# Shaping a minibinder against Paenibacillus Hfq

The surface this binder covers is a patch of β-strands and adjoining loops in the C-terminal half of the target, the RNA-binding protein Hfq from an unclassified Paenibacillus. The binder is a helical protein of 92 residues.

Target sequence: MKHNKPIIQDHFLNQCRKERTLLRIYLKNGVPINGHLTEYDSFTLLILDNGKQHFIYKQAVASIIPVKPIILPPMEILEHGDRQDRFFTQCQAGKIPLTVYLISGKPLIGTISHFDTFTMVLNGKGGQQSFIYKHAVSTISPARKVTIK

Starting binder sequence: SEERKEDLKIIADNLMRLAEYVKKHKGKKNPELKRALEEFLRELEEVKKKGEVNAESVRRFIEKLEKILKKYAPEYMEVLEVIEMAYEEVLQ

This is the structural model for those sequences.
């Protein structure tokens, strides 16, 4: 069976656009951009911040934190996947606390609620939701050892 | 065991990563914090070089970093808590 399509990313971005949720977007270099999502496509995001537009390439984005958490559909359980799928599935199923280090060095903590081929979603303390592009992740350090079989 | 020793080295590396990040992010405007974290990093690097990363030394560094963060950067205590959970898991 193939990896998940970008189903979670599509749901997340579409809901952000529809609800006009205020977002804090962290670029790979750690620079924050605030605003709400007006449009997006496969490669870009268009963010509006008090009349100012930011045209952002997804490749430059590390994480997106909505002020109000986005409700995402339940994930299908993958019985057969590669090592990455098994790692994320184990972390999700075990609700294992993770430290996710972005390439900027920024630590994000939480448990995995959702993931797809390109993204993961962490639920943190106080209900904070962190939508993270895998391309911006340096390492993931789980609080409990994860067995990948 | 050899696996336990390797796990403790990973925990020490995570302590260093957290300390480096806090120093970079918070140290510019807080010289006392910067100095404390520089001393922490120097001491931990020496322990790593001597091959003295073990359960006792890692516990000592967790406690040292806890004191620093509680005093100067308490918002990062929850990251240290996750690292401490990993440490406790290794000791079981």
């Amino acid at each position: 069976m193939k990896h998940n399509k970008p189903i979670i990313q599509d749901h997340f971005l579409n809901q952000c656009r529809k609800e006009r949720t205020l977002l804090r977007i962290y670029l790979k270099n750690g620079v924050p951009i605030n605003g709400h999502l007006t449009e997006y496509d496969s490669f870009t995001l268009l963010i509006l911040d008090n009349g100012k537009q930011h045209f952002i390439y997804k490749q430059a984005v590390a994480s997106i934190i909505p002020v109000k958490p986005i409700i995402l559909p339940p994930m299908e359980i993958l019985e057969h996947g590669d090592r990455q799928d098994r790692f994320f599935t184990q972390c999700q199923a075990g609700k294992i606390p993770l430290t996710v280090y972005l390439i900027s060095g920024k630590p994000l903590i939480g448990t995995i609620s959702h993931f797809d081929t390109f993204t993961m979603v962490l639920n943190g303390k106080g209900g904070q939701q962190s939508f993270i592009y895998k391309h911006a992740v340096s390492t993931i350090s789980p609080a409990r050892k994860v067995t990948i079989k | 065991s050899e696996e336990r020793k390797e796990d403790l080295k990973i925990i020490a590396d995570n302590l260093m990563r957290l300390a480096e990040y806090v120093k970079k992010h918070k140290g510019k405007k807080n010289p006392e914090l910067k100095r404390a974290l520089e001393e922490f990093l120097r001491e931990l690097e020496e322990v790593k070089k001597k091959g003295e990363v073990n359960a006792e030394s890692v516990r000592r560094f967790i406690e040292k970093l806890e004191k620093i963060l509680k005093k100067y950067a308490p918002e990062y205590m929850e990251v240290l808590e996750v690292i401490e959970m990993a440490y406790e898991e290794v000791l079981q």

All structures and outcomes here come from computation, not from an assay. Each round mutates the best binder so far, called the parent, and is judged against it. The starting binder has no reliably predicted placement on the target.

## Along helix 1

What happens when aspartate 7 to glycine is made in the binder's first helix? With the parent's placement uncertain, Asp7 has no known partner. The mutation is predicted to be deleterious. The variant is equally hard to place, so contacts offer no explanation, although glycine generally makes helices less stable.

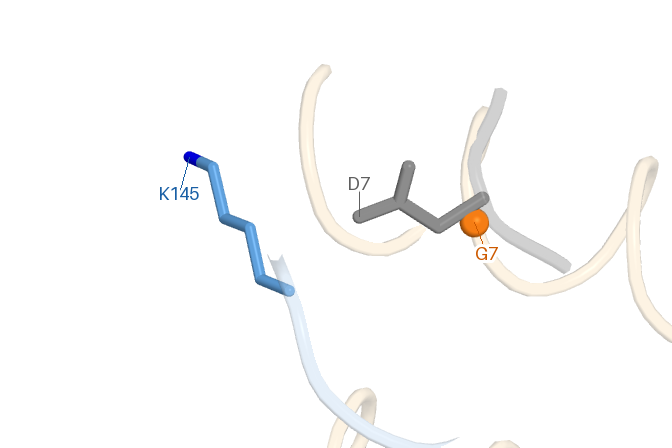
Aspartate 7 to glycine near target Lys145, with the old side chain in gray, the new one in orange and target residues in blue. Each close-up shows one of several predicted models, with close polar atoms joined by dashes; the description keeps to bonds found in a majority of the models.

How does the binder respond to tyrosine 21 to asparagine, further along helix 1? Tyr21 likewise has no contacts that can be trusted. This variant is expected to be a much stronger binder and becomes the parent. It takes up a defined position, with Asn21 resting against target Tyr101 and hydrogen bonding to the backbone of target Gly105. A short amide probably suits this spot because it can reach the backbone while letting the helix lie close.

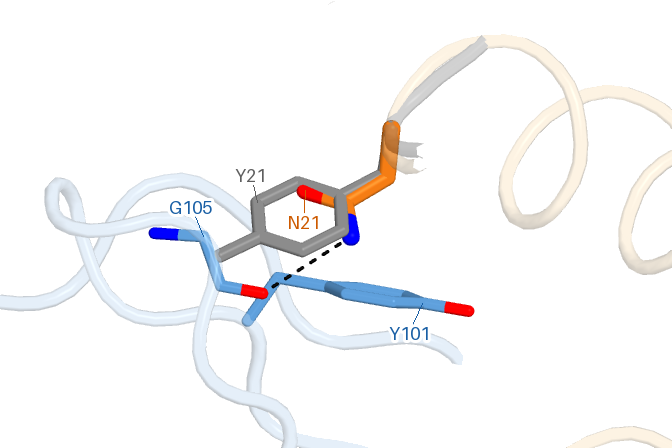
Tyrosine 21 to asparagine beside target Tyr101 and Gly105, with the old binder superimposed on the new pose.

What comes of combining asparagine 14 to valine, arginine 17 to leucine and glutamate 89 to lysine? Asn14 hydrogen bonds to the backbone of target Pro142. Arg17 grazes target Tyr101 and Ser141, while Glu89, in helix 4, brushes target Arg144. The set is predicted to be severely damaging, and the binder can no longer be placed reliably. Valine cannot make the side-chain hydrogen bond, and lysine brings positive charge toward an arginine. Either could matter, as could the leucine.

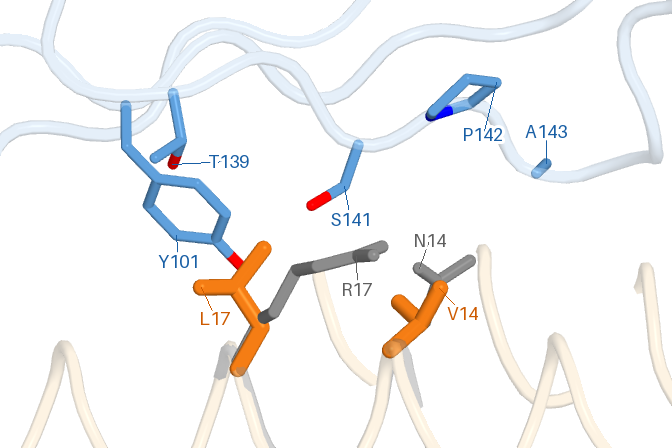
Arginine 17 to leucine and asparagine 14 to valine, overlaid on the parent's pose near target Tyr101, Ser141 and Pro142.

And isoleucine 10 to histidine together with asparagine 21 to tyrosine? Ile10 lies against target Lys145, and Asn21 contacts target Tyr101 and the Gly105 backbone. The pair is predicted to destabilize the complex greatly.

The binder shifts, with His10 hydrogen bonding to target Ser141 and Tyr21 lying over target Gly105, Lys106 and Pro107. Binder Glu3 and Asp7 replace Glu6 as salt-bridge partners of target Lys145, and binder Asn14 trades the target's Pro142 backbone for Ser141. These new contacts evidently do not compensate. Given the earlier result at position 21, the returning tyrosine is the likelier culprit.

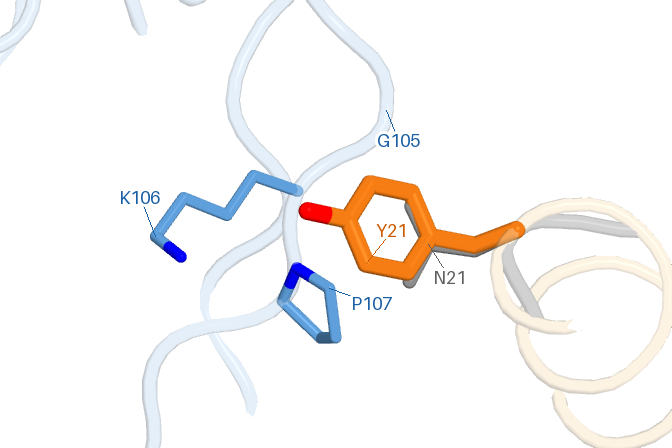
Asparagine 21 to tyrosine beside target Gly105, Lys106 and Pro107, with the old binder superimposed on the new pose.

## Helix 4 and the contacts around Lys145

How does helix 4 take tyrosine 76 to leucine, valine 82 to methionine and alanine 86 to serine? Tyr76 hydrogen bonds to the target's Gly105 backbone and leans on Pro107. Val82 meets target Ile109, and Ala86 meets target Ala143. Together the mutations are expected to reduce affinity sharply. Leu76 and Met82 keep the nonpolar contacts, but the hydrogen bond is gone and Ser86 only skims target Ala143. A poorer fit across this nonpolar face is plausible, though no single mutation can be blamed.

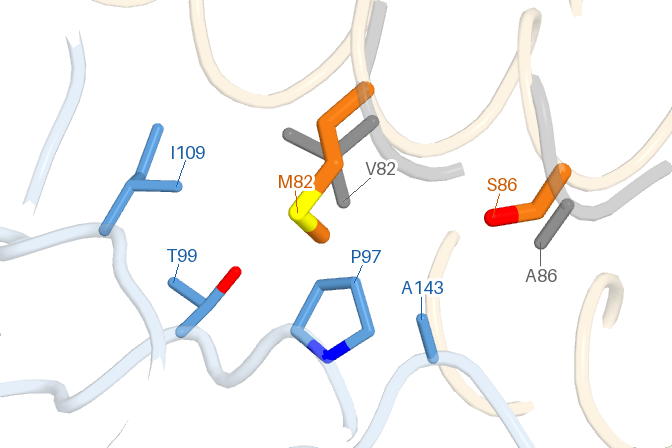
Valine 82 to methionine and alanine 86 to serine near target Pro97, Thr99, Ile109 and Ala143.

Back on helix 1, what does aspartate 7 to tyrosine do? In this parent, Asp7 makes only glancing contact with target Lys145. The prediction is for a weaker binder. Tyr7 engages the lysine no more closely, so contacts say little about why. Losing a negative charge near that lysine may contribute, which would also fit the glycine result.

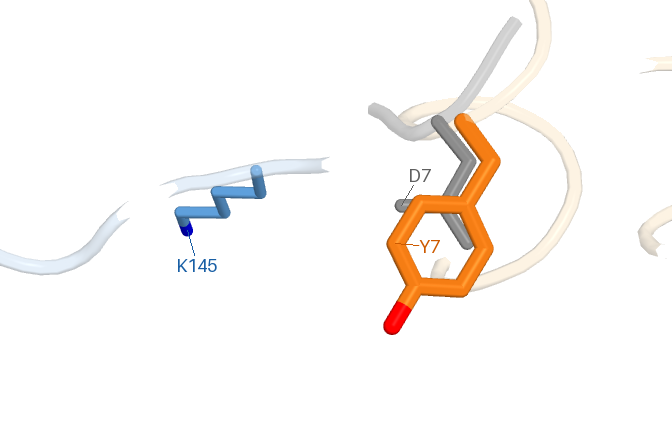
Aspartate 7 to tyrosine beside target Lys145.

What is the effect of tyrosine 76 to phenylalanine alone? The tyrosine offers a hydrogen bond to the target's Gly105 backbone and packs against Pro107. Removing its hydroxyl is predicted to be neutral, and the parent stays. Phe76 still covers target Pro107, while the hydrogen bond disappears, as does the distant packing of binder Glu6 against target Lys145. The hydroxyl thus seems dispensable when the ring remains.

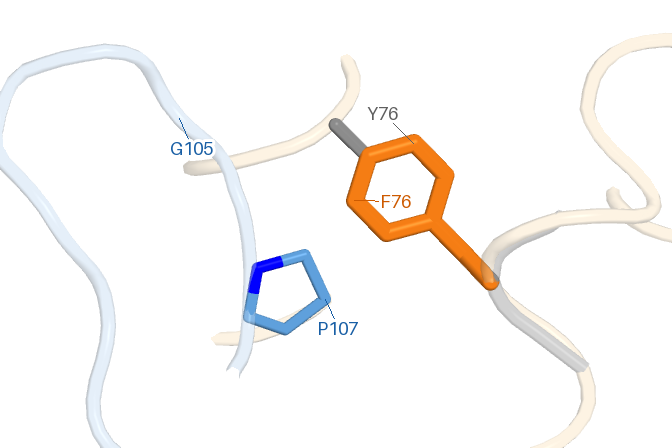
Tyrosine 76 to phenylalanine beside target Gly105 and Pro107.

## Around Tyr101, Gly105 and Pro107

What follows from leucine 18 to tyrosine? Leu18, in helix 1, only just reaches target Tyr101. The mutation is predicted to be highly deleterious, leaving no dependable placement. Since the leucine contributes so little direct contact, the larger, more polar side chain may crowd the interface or disturb the binder's own packing.

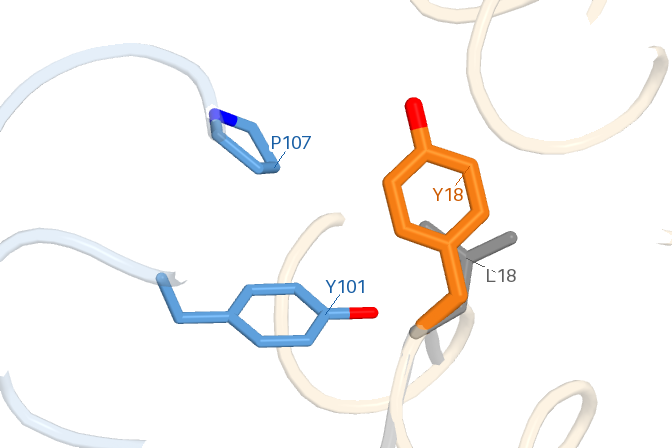
Leucine 18 to tyrosine near target Tyr101 and Pro107.

How do glutamate 6 to arginine, histidine 25 to alanine and tyrosine 76 to phenylalanine fare together? Glu6 lies against target Lys145 and forms a salt bridge with it. His25 hydrogen bonds to the target's Ser104 backbone and covers Ser104 and Gly105, while Tyr76 contacts target Gly105 and Pro107. A much weaker binder is expected.

Arg6 still touches target Lys145 but now sets like charges side by side. Ala25 retains only the Gly105 contact, and Phe76 only Pro107. Binder Asn21 also settles against target Gly105 without its hydrogen bond. Because Phe76 is tolerated alone, the charge reversal and the lost histidine are the main suspects.

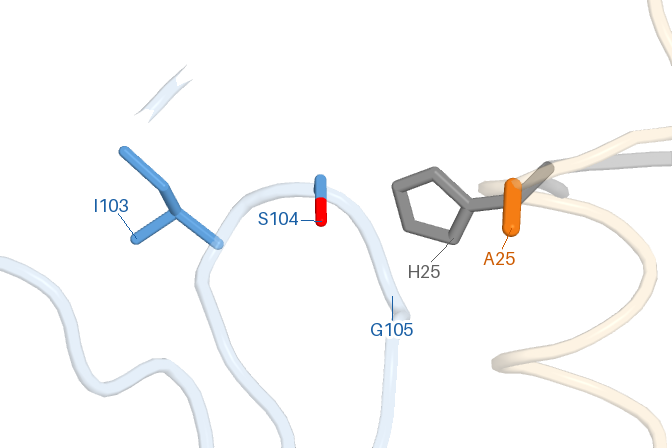
Histidine 25 to alanine beside target Ile103, Ser104 and Gly105.

What about leucine 18 to phenylalanine, tyrosine 76 to isoleucine and valine 79 to alanine? Leu18 brushes target Tyr101, Tyr76 contacts target Gly105 and Pro107, and Val79 nestles among target Thr99, Pro107 and Ile109. The combination is predicted to destabilize the complex severely, and no credible pose remains. Enlarging one nonpolar side chain while shrinking two others may spoil the shape that helices 1 and 4 present together.

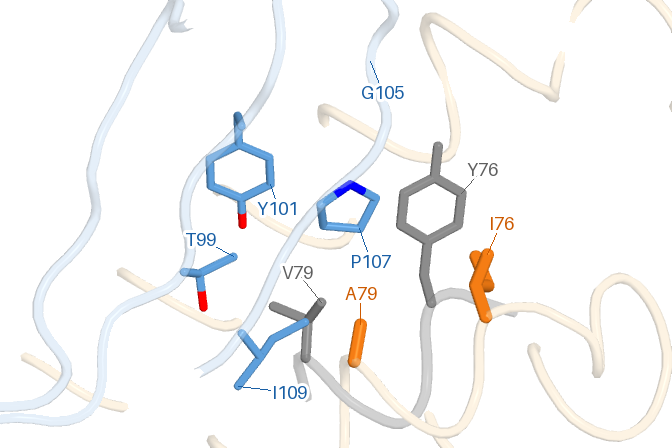
Valine 79 to alanine and tyrosine 76 to isoleucine near target Thr99, Gly105, Pro107 and Ile109.

Where do asparagine 21 to glycine and glutamate 78 to lysine lead? Asn21 contacts target Tyr101 and the Gly105 backbone, and Glu78 rests on target Ile109. The pair is predicted to be very damaging, with the binder's position again uncertain. Glycine has no amide side chain and may loosen the helix, which suggests that position 21 needs more than smallness. The charge reversal at 78 could share the blame.

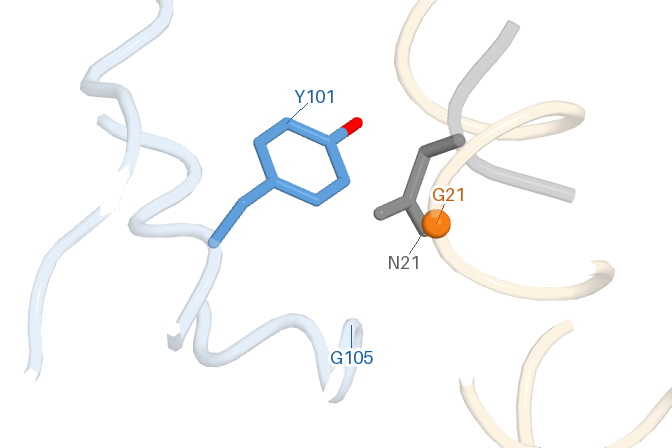
Asparagine 21 to glycine beside target Tyr101 and Gly105.

How does valine 79 to leucine, one added carbon, affect the fit? Val79 touches target Thr99, Pro107 and Ile109. This single mutation is expected to reduce affinity greatly, and the model cannot settle on a placement. Both side chains are hydrophobic, so shape is the likely issue: leucine reaches further and branches differently, and may hold helix 4 off the strands.

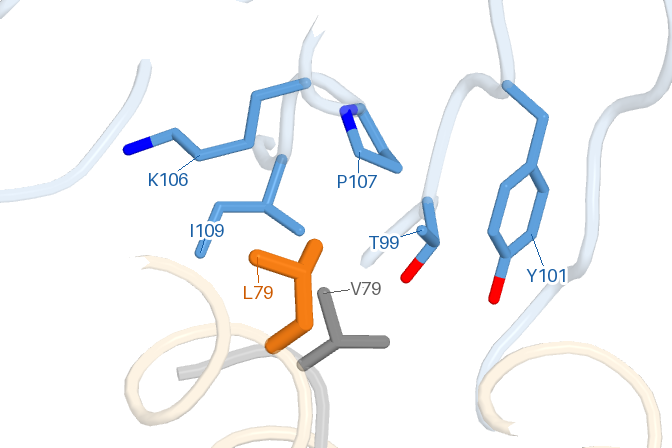
Valine 79 to leucine among target Thr99, Pro107 and Ile109.

## From Ser141 to Lys145

What results from isoleucine 10 to valine with arginine 17 to isoleucine? Ile10 leans on target Lys145, while Arg17 has only faint contact with target Tyr101 and Ser141. The pair is predicted to be advantageous, and both mutations pass into the new parent.

Val10 lies against both Arg144 and Lys145 of the target, and Ile17 sits on target Tyr101, although binder Glu6 stops packing against Lys145. Compact nonpolar groups probably suit the aromatic ring and the hydrocarbon stems of the basic residues. Neither mutation is tested alone, and the earlier variant carrying Leu17 shows that a nonpolar residue there guarantees nothing.

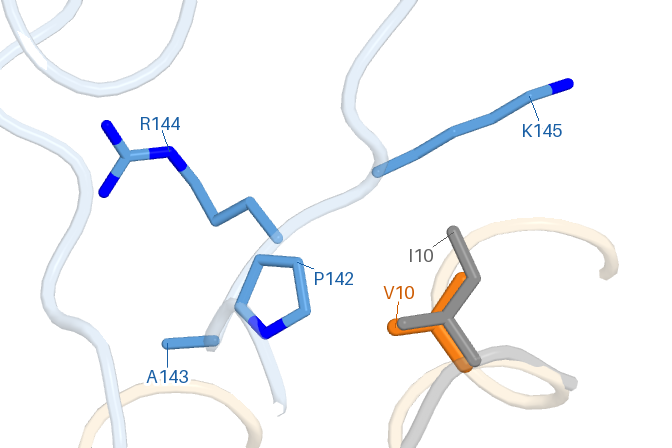
Isoleucine 10 to valine beside target Pro142, Ala143, Arg144 and Lys145.

In this parent, what does asparagine 14 to tyrosine bring? Asn14 hydrogen bonds to the backbone of target Pro142. The mutation is predicted to be strongly deleterious. Yet Tyr14 bonds to the same backbone and packs against target Ser141 and Pro142, while binder Ile17 gains target Thr139. Binder Val10 does lose target Lys145, so the ring may nudge the helix, but the contacts do not fully explain so large a penalty.

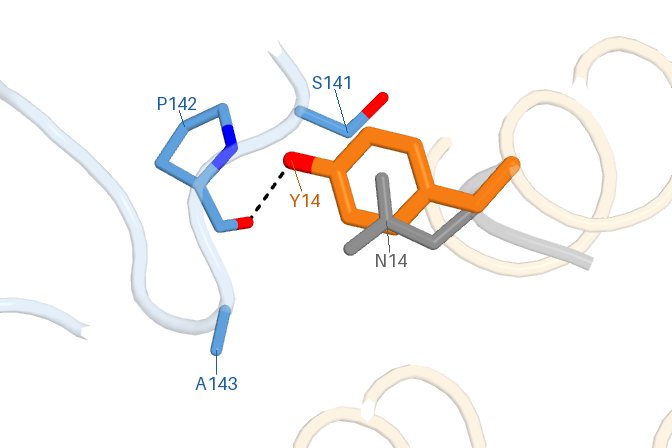
Asparagine 14 to tyrosine beside target Ser141, Pro142 and Ala143.

## The strand surface at Thr99 and Ile109

How does the complex respond to tyrosine 76 to methionine plus valine 79 to tyrosine? Tyr76 contacts target Gly105 and Pro107, and Val79 meets target Thr99, Pro107 and Ile109. The variant is expected to be a far weaker binder. Met76 keeps only Pro107. Tyr79 touches target Pro107 and Ile109 and hydrogen bonds to the Pro107 backbone, but misses Thr99, and binder Glu78 leaves target Ile109. As with leucine, excess bulk at 79 is a plausible cause, though losing the ring at 76 may add to it.

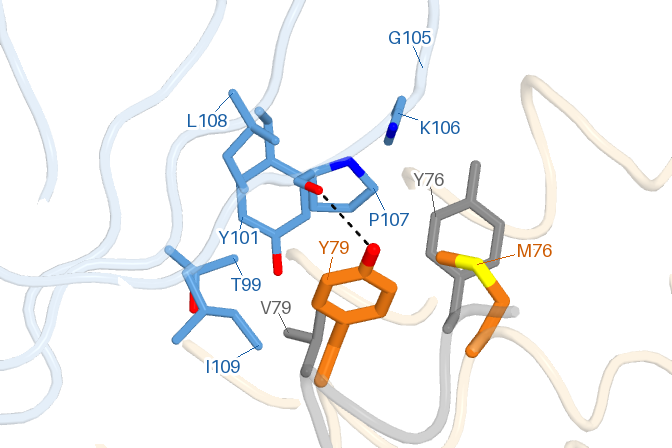
Valine 79 to tyrosine and tyrosine 76 to methionine near target Thr99, Gly105, Pro107 and Ile109.

What if leucine 18 to phenylalanine and valine 79 to alanine are made with Tyr76 left in place? Leu18 grazes target Tyr101, and Val79 spans target Thr99, Pro107 and Ile109. The pair is predicted to destabilize the complex markedly.

Phe18 packs against target Tyr101, while Ala79 keeps Pro107 and Ile109 but falls short of Thr99. The binder's His25 and Tyr76 lose their hydrogen bonds to the target backbone, and its Glu78 loses target Ile109. These scattered losses suggest that the helices sit less snugly, whichever mutation is responsible.

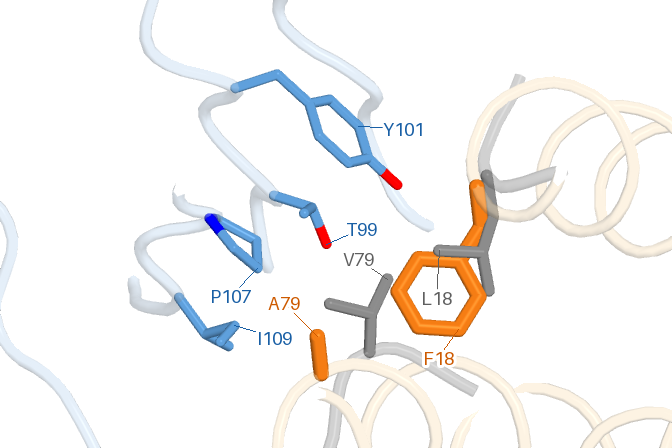
Valine 79 to alanine and leucine 18 to phenylalanine near target Thr99, Tyr101, Pro107 and Ile109.

## The loop from Ala143 to Lys145

What do aspartate 7 to glutamate, isoleucine 11 to glutamine and lysine 28 to glutamate do together? In this parent, neither Asp7 nor Lys28 has a consistent partner on the target, and Ile11 only brushes target Ala143. The set is expected to enhance affinity, and all three mutations are kept.

Glu7 hydrogen bonds to the backbone of target Lys145, and Gln11 to that of target Ala143. Binder Ile17 adds contact with target Thr139, while Glu28 has no regular contact. Flexible polar side chains seem well suited to reaching this loop's backbone, although the credit cannot be divided among the mutations.

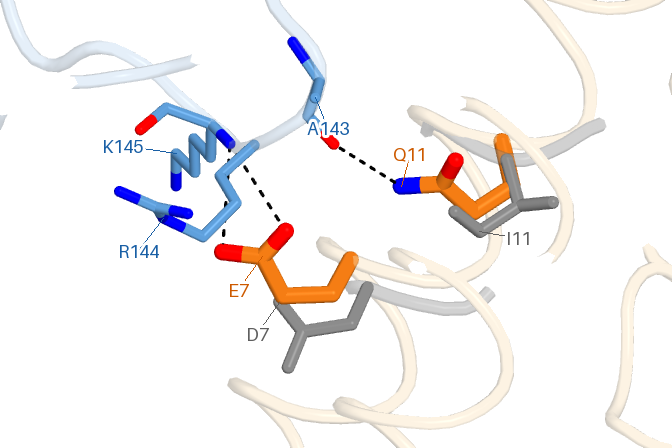
Aspartate 7 to glutamate and isoleucine 11 to glutamine beside target Ala143, Arg144 and Lys145.

## What the target asks of a binder

That last variant is the best overall, with a confidently modelled interface and far stronger predicted binding than the start. It carries Glu7, Val10, Gln11, Ile17, Asn21 and Glu28.

Final binder sequence: SEERKEELKVQADNLMILAENVKKHKGEKNPELKRALEEFLRELEEVKKKGEVNAESVRRFIEKLEKILKKYAPEYMEVLEVIEMAYEEVLQ

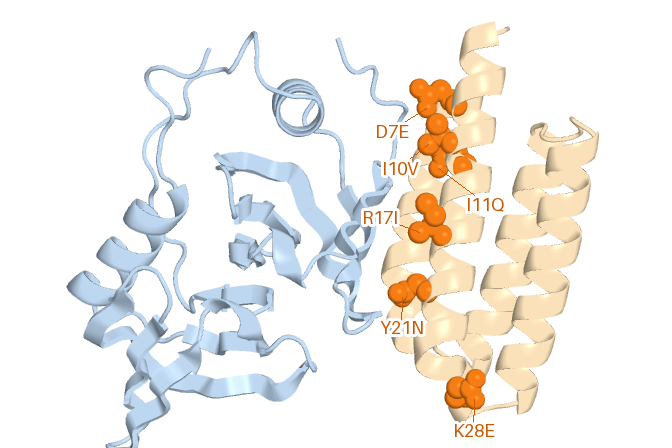
The whole final complex, with the target in pale blue, the binder in pale orange and side chains that differ from the start as orange spheres.

The predictions favor a helix 1 whose polar side chains meet the target's backbone: Glu7 at Lys145, Gln11 at Ala143, Asn14 at Pro142, Asn21 at Gly105 and His25 at Ser104. Asn21 has the clearest individual support. Between them, compact nonpolar residues fit well, with Val10 against the target's Arg144 and Lys145, and Ile17 against its Tyr101 and Thr139.

On helix 4, the predictions favor valine at 79, fitted among target Thr99, Pro107 and Ile109, and an aromatic ring at 76 over target Pro107, with the hydroxyl optional. Binder Glu78 and Val82 complete the cover of target Ile109, and Ala86 meets target Ala143, though none of these is tested alone.

They disfavor aromatic bulk at binder positions 14, 18 and 21, resizing Val79, and giving up the acid at 7. Positive charge facing the target's Arg144 and Lys145 also looks unwise, on the evidence of combined mutations only. Extra contacts are not enough on this surface, where the favored side chains appear to be those that let both helices lie close.